# A minibinder for a helical patch on an alpha/beta fold hydrolase

A phenylalanine sits on one helix of the target, an alpha/beta fold hydrolase, with an arginine and an isoleucine as its neighbours in sequence. Its aromatic ring is the landmark of the site explored here with a 71-residue minibinder. Every structure and every change in binding described below was computed, and none was measured.

Target sequence: MYYEVHGPAVRGRPPLLLIPGGGSTIGTNFSEIIPLLAGQRQVIAVEEEGHGRTQPTSRPLTAENSAGDVLAVLDQLNVESVDVLGFSAGGHTAMALALAHPARVRRLIAASTFAGRDAVPDAFWEGMAKATLDDMPDTYKVADRFINPEPGHLERLFELDRQRILNFAGWSDGELGTIAAATLVMSADRDVVTAAYAARMAGAIPGARLLIVPGGHGDYLGEQAASGGDLRTMHATVPFLLRFLDE

Starting binder sequence: MEVRRGFKDFRRYRNGNLFRGVQFKDGEWKNVVGFVDDDMEIKSELLVPMDVEIDMDELEEYFDEHPELRQ

In silico complex, binder last:
Amino acid sequence: MYYEVHGPAVRGRPPLLLIPGGGSTIGTNFSEIIPLLAGQRQVIAVEEEGHGRTQPTSRPLTAENSAGDVLAVLDQLNVESVDVLGFSAGGHTAMALALAHPARVRRLIAASTFAGRDAVPDAFWEGMAKATLDDMPDTYKVADRFINPEPGHLERLFELDRQRILNFAGWSDGELGTIAAATLVMSADRDVVTAAYAARMAGAIPGARLLIVPGGHGDYLGEQAASGGDLRTMHATVPFLLRFLDE
Amino acid sequence: MEVRRGFKDFRRYRNGNLFRGVQFKDGEWKNVVGFVDDDMEIKSELLVPMDVEIDMDELEEYFDEHPELRQ
């Protein structure tokens, strides 16, 4: 699993682990926000199997397999505990890590993600079942072609992400109730899930906080497919993230 | 010996996109700028020293003046 380390270790502040959304890379998801976070704590960003500089394997791309890969990175870095932000599909990996390895996750930011299949309308699942490469954002396609120019890599990445979502089993409210990490559930108000769902998810996680930000899917992170170069929402969001991480 | 690449950003331009990235090769980082068409085929890559800032508006003007880089 490819990873980057940004900024110095800071006593009393665990590294912040960043996990990108489906189809995305460290660059396309976090290049704008990392400099604003790495001045305050060490930032570790990863690329899941088949994404960016992490080559695919014969394994299925699942939240559990990716969480195992993340854990191996943390062990290699001698990092016992992290704060983790998982965006969209990366939120599934972040939650899988927090559930399976509670001693390794101090704080969880579940960003623009969902915990169950009933979180989104049936039209979402129908759309995912018939999605094609043309539905993938241009910035993600360009990034993958640049990083991985060999024929077939982009098509394989798309299918890995499509299958990871279609095969996502989810967690019950009872399972969410076992998350030990201090949790922030966050979303945009015009996102993959409704604000009402995000509030319900926060209610199922013990002591979880809620942040709903005006905008779209990933705007508040400066995510390239969402922001279109307007970073004002990201700059407004960073103080809330830092306050949550430092409390 | 291994070539490693990172992507920075892109802009819609004509029948494709202009892009900026970085490359590590032979122990050295460089900026990479180029054009990728609508079939996701990279048509050109230009290596630029890391200490040179690349403005997307200037890059667009450069590619307007060098249409062979989109072929």

The starting binder could not be placed on the target with confidence. Each design was made from the best one so far, called the current lead, and compared with it. All substitutions were in the binder.

## Design 1: G6F and M40L

For G6F with M40L, predicted binding improved greatly over the start, and a defined complex appeared. F6, in the binder's first strand, rested against target R53. L40, in a loop, lay against target K141 and R145, and its backbone formed a hydrogen bond to R145.

Although lysine and arginine are charged, their long carbon stems can accommodate nonpolar partners. Replacing glycine may also have steadied the strand. Neither substitution could be credited alone, and both passed into the new lead.

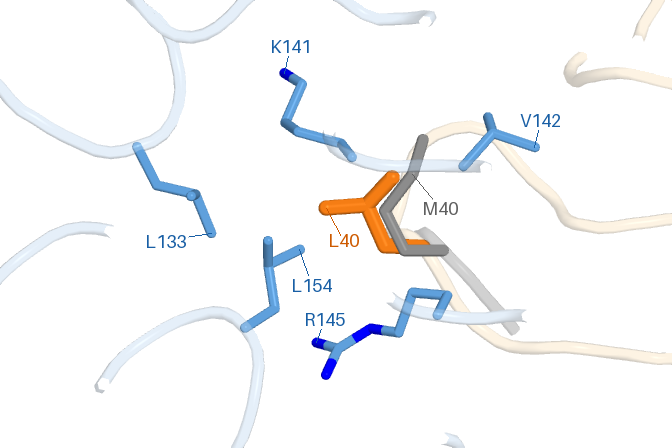
M40L near target K141, V142 and R145, with the old side chain in gray, the new one in orange and target residues in blue. Here and below, any dashes link polar atoms that lie close in one sampled model; the text counts only contacts that most of the models share.

## Design 2: F10H and L40M

Following F10H and L40M, modelled binding was sharply reduced. In the current lead, F10 of the first strand touched target D138, T139 and V142, while L40 met target K141 and R145. The variant had no reliable placement, so its contacts could not show which change was responsible. Both were discarded.

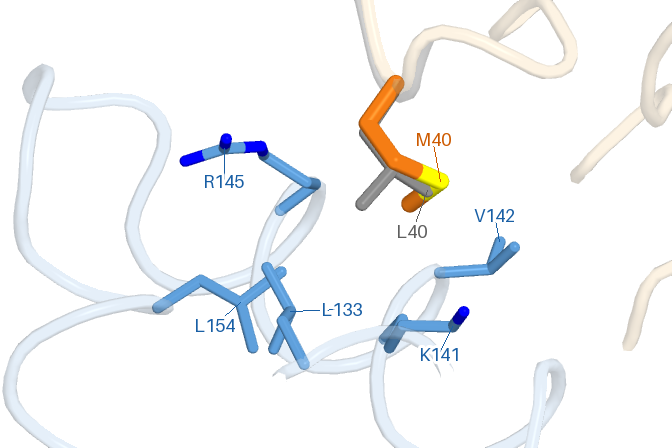
L40M, superimposed on the earlier design's pose, near target K141, V142 and R145.

## Design 3: K8R and V32L

The variant with K8R and V32L was predicted to bind far more weakly than the current lead. K8, in the first strand, had made a backbone hydrogen bond to target Q224, and V32, in the third strand, had leaned on the target's landmark phenylalanine, F146. No convincing complex remained. A longer leucine might have fitted poorly against that ring, but this pairing could not separate the two effects. The lead stood.

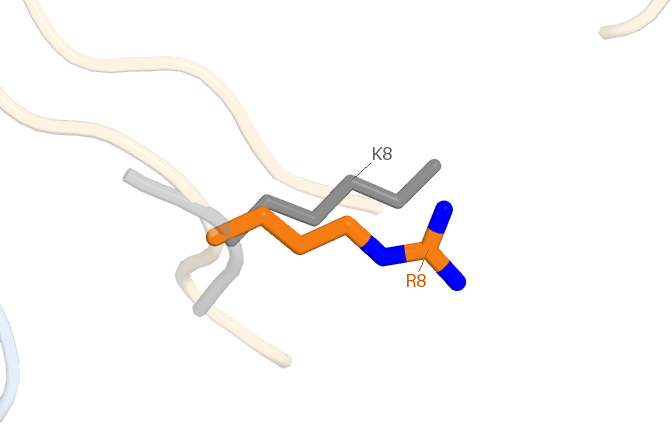
K8R, overlaid on the earlier design's pose, with no target residue near enough to draw.

## Design 4: F7V and V22S

With F7V and V22S introduced, computed affinity fell steeply. F7, in the first strand, had nestled among target T28, V142, A143, F146 and I147, whereas V22, in the second, only grazed F146. The variant could not be positioned with confidence and was dropped. Valine was plausibly too small to cover that largely nonpolar patch, although the serine may have contributed.

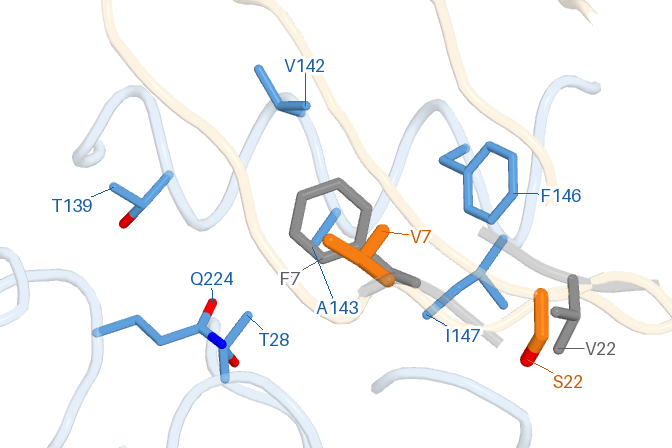
F7V and V22S with target T28, V142, A143, F146 and I147.

## Design 5: F6E and V22E

For F6E with V22E, predicted binding deteriorated relative to the current lead. E6 exchanged the ring's packing against target R53 for a salt bridge, but it also sat near the like charge of target E4. E22 brushed target F146, as valine had. Repulsion, or the cost of drawing charges out of water, may have outweighed the new attraction. Neither substitution was kept.

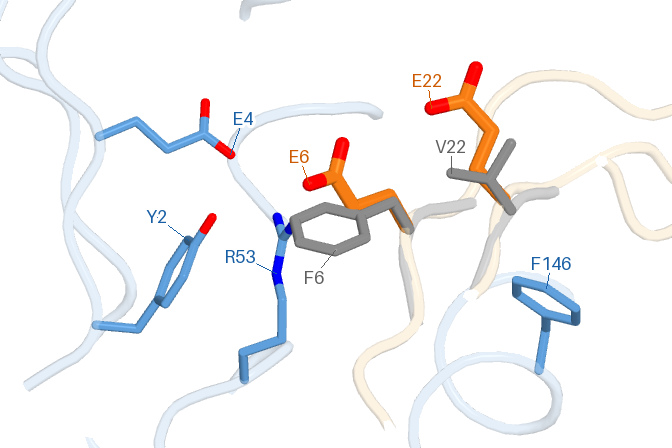
F6E and V22E with target Y2, E4, R53 and F146.

## Design 6: F10H

Following F10H alone, expected binding was greatly reduced. Phenylalanine had covered target D138, T139 and V142, and with the smaller, more polar histidine the binder had no dependable position. In this background F10H was enough to cause a loss like that of design 2, which left the effect of L40M unresolved. The current lead was retained.

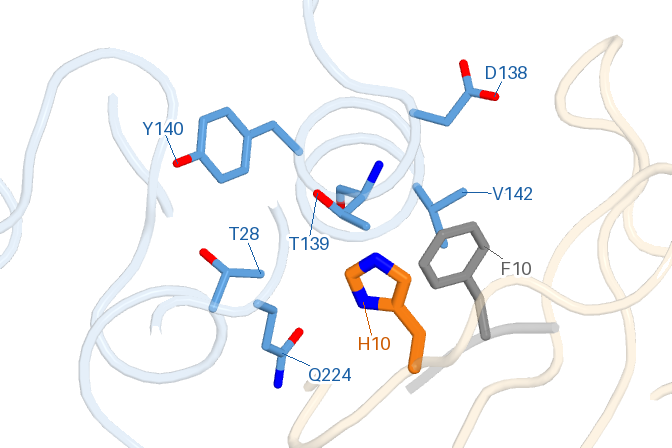
F10H among target T28, D138, T139 and V142.

## Design 7: K8R and V36I

The variant with K8R and V36I was predicted to bind more strongly than the current lead. R8 preserved the hydrogen bond to target Q224, which involved the backbone. In the third strand, I36 kept valine's contact with target V142 and also reached R145. Meanwhile, binder N17 stopped packing against target V142, as did binder I42 against R145.

Isoleucine's extra reach offered a plausible explanation, though it was not tested alone. The result also cast suspicion on V32L in design 3, since K8R was compatible with a gain. Both K8R and V36I were carried forward.

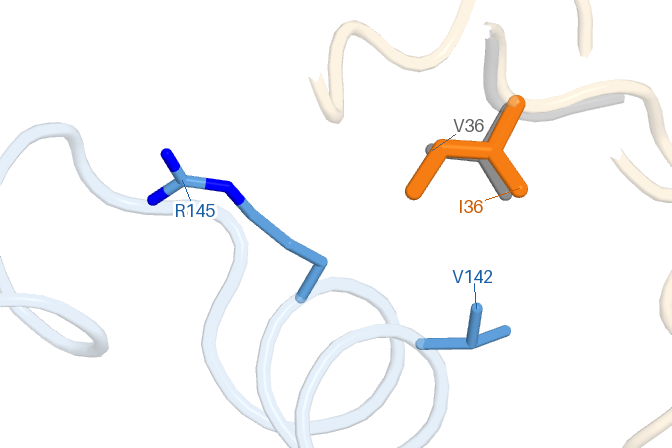
V36I beside target V142 and R145.

## Design 8: F10H

With F10H introduced into this updated lead, modelled affinity rose substantially. H10 still lay against target D138 and T139, gave up V142, and formed a hydrogen bond to T139 that a phenylalanine ring could not offer. Binder N17 regained its contact with V142.

Only K8R and V36I distinguished this design from design 6. Perhaps they secured the binder well enough for histidine to find its polar partner. Whatever the cause, the value of a substitution depended on the sequence around it. This design became the current lead.

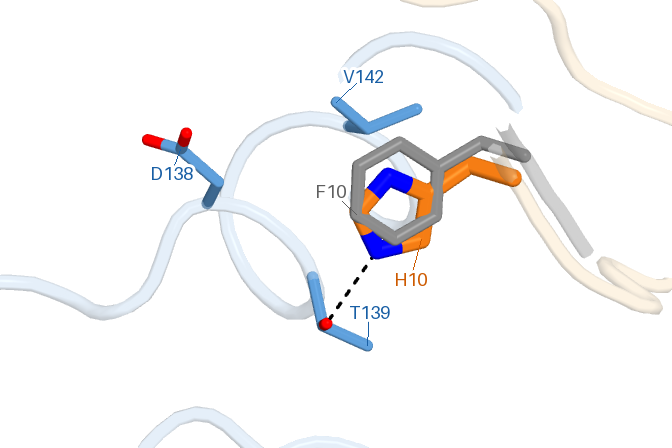
F10H beside target D138, T139 and V142.

## Design 9: F7W and L40D

For F7W with L40D, predicted binding deteriorated severely, and no trustworthy complex emerged. Tryptophan may have been too bulky for the place F7 occupied around target A143 and F146. Aspartate might seem a natural partner for target K141 and R145, but it lacks the nonpolar surface that leucine had laid against them. Either change could have been responsible, and both were set aside.

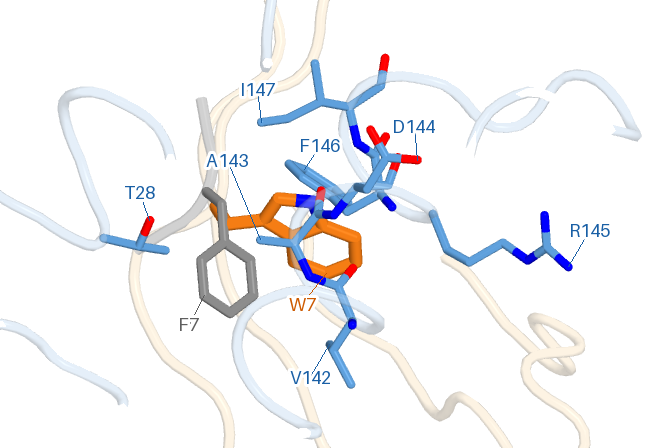
F7W, mapped onto the earlier design's pose, with target T28, V142, A143, F146 and I147.

## Design 10: F7Y and N17V

Following F7Y and N17V, computed binding was much reduced. Y7 retained target T28, A143 and I147 but lost V142 and F146. V17, in the second strand, touched V142 as asparagine had. Elsewhere, binder R8 lost its hydrogen bond to target Q224, and binder H10 gained target V142 while losing D138 and its bond to T139.

The added hydroxyl may have shifted the first strand, although a role for N17V could not be excluded. The current lead stayed.

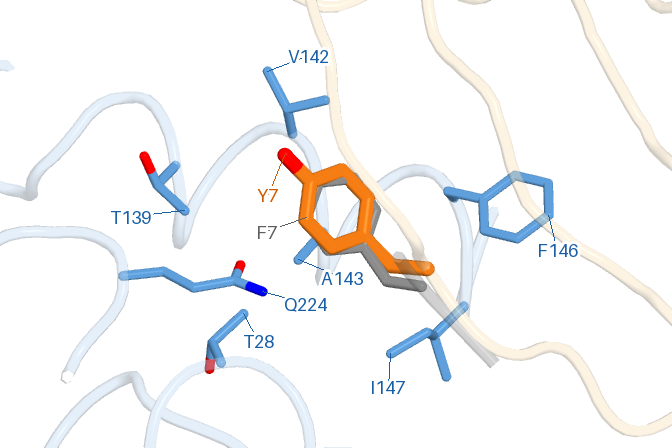
F7Y with target T28, V142, A143, F146 and I147.

## Design 11: F19M and I36W

The variant with F19M and I36W was expected to bind far more weakly than the current lead. M19, in the second strand, stayed against target F146, and W36 added F146 to isoleucine's contacts with V142 and R145. However, binder R4 left target Y2, and binder L40 lost its backbone bond to R145. The large ring may have gained local contact at the expense of the overall fit, or methionine may have replaced phenylalanine poorly. The pair was rejected.

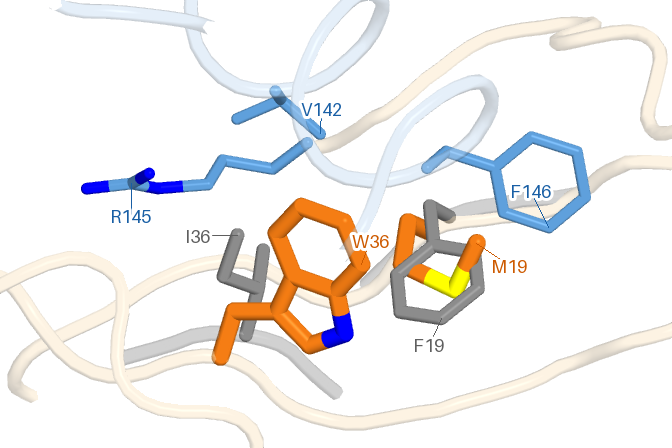
I36W and F19M beside target V142, R145 and F146.

## Design 12: E2K

With E2K introduced, predicted affinity fell sharply. Neither side chain at this loop position made lasting contact with the target, though binder R4 again parted from target Y2. The contacts did not readily explain so large a loss. E2 was retained.

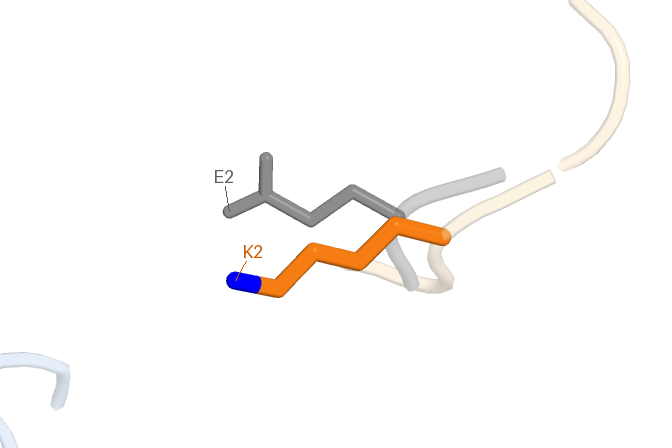
E2K, with no target residue close enough to show.

## Design 13: R8Q and I42W

For R8Q with I42W, modelled binding deteriorated greatly. Q8 maintained the backbone bond to target Q224. Loop residue W42 pressed against target R145 and F146, which isoleucine had only skimmed, and binder F19 gained target V142. These added contacts left the loss unexplained, and the current lead was kept.

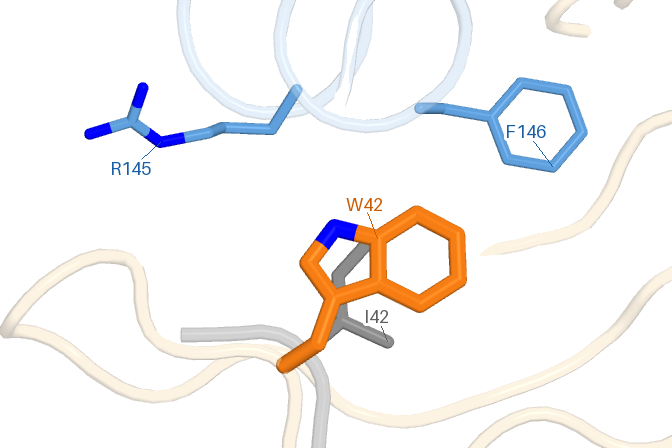
I42W beside target R145 and F146.

## Design 14: F7A and H10S

Following F7A and H10S, predicted binding was heavily reduced, and the binder's position became uncertain. Alanine removed the ring that had covered the target's nonpolar patch, and serine may have been too short to reproduce histidine's contacts with target D138 and T139. Their separate effects were unknown, and neither was adopted.

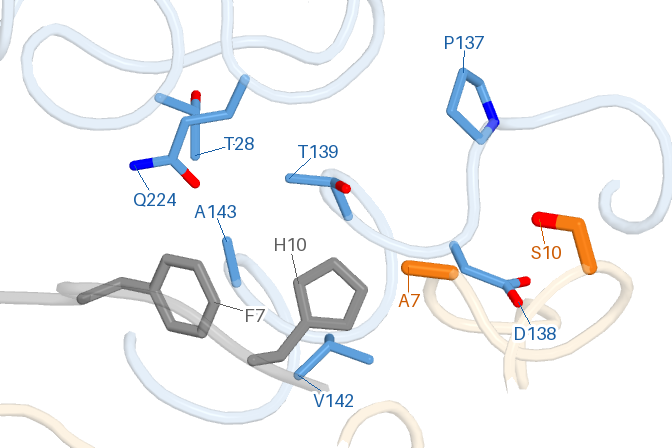
F7A and H10S, placed on the earlier design's pose, with target T28, D138, T139, V142 and A143.

## Design 15: L47E

The L47E variant was predicted to bind about on par with the current lead. Neither leucine nor glutamate at this fourth-strand position engaged the target consistently, which may explain why the charge was tolerated. The substitution was not carried forward.

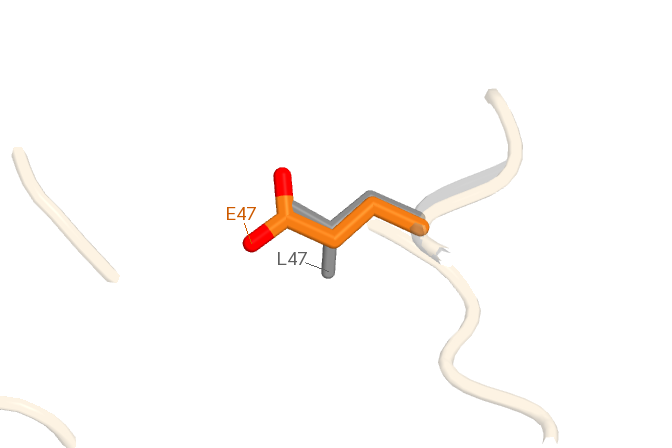
L47E, with no target residue lying near enough to appear.

## What the predictions favor

Design 8 was the best overall. It carried G6F, K8R, F10H, V36I and M40L, had a confidently modelled interface, and was predicted to bind far better than the start.

Final binder sequence: MEVRRFFRDHRRYRNGNLFRGVQFKDGEWKNVVGFIDDDLEIKSELLVPMDVEIDMDELEEYFDEHPELRQ

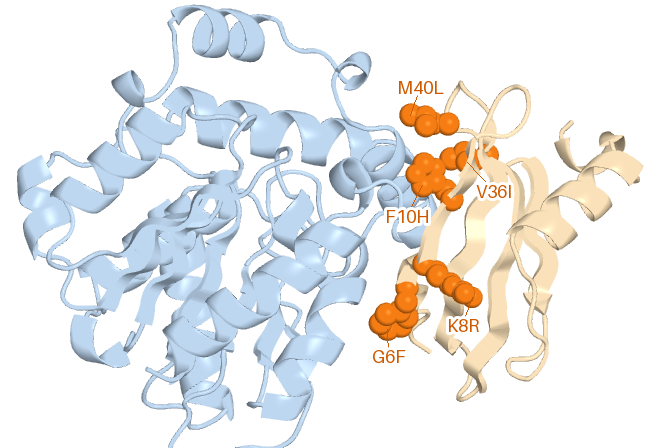
The final complex, with the target in pale blue, the binder in pale orange and side chains that differ from the start as orange spheres.

The predictions favor nonpolar coverage of the target helix around V142 and F146. Binder F7 lies at the centre, and every design that replaced it, always alongside another substitution, fared far worse. Binder F19 and V32 support F146, N17 and I36 meet V142, and I36 and L40 offer medium-sized aliphatic side chains to target R145.

Along the binder's first strand, they favor an aromatic F6 against target R53 and, once R8 and I36 are present, a histidine at position 10 bonded to target T139. Backbone hydrogen bonds from binder R5 to target R53 and from binder R8 to target Q224 accompany these, as does binder R4 against target Y2.

The predictions argue against a lysine at binder position 2. More tentatively, because the changes came in pairs, they discourage acidic residues at positions 6 and 40, leucine at 32, and tryptophan at 7, 36 or 42. Above all, they favor keeping phenylalanine at binder position 7, supported by nonpolar side chains of moderate size.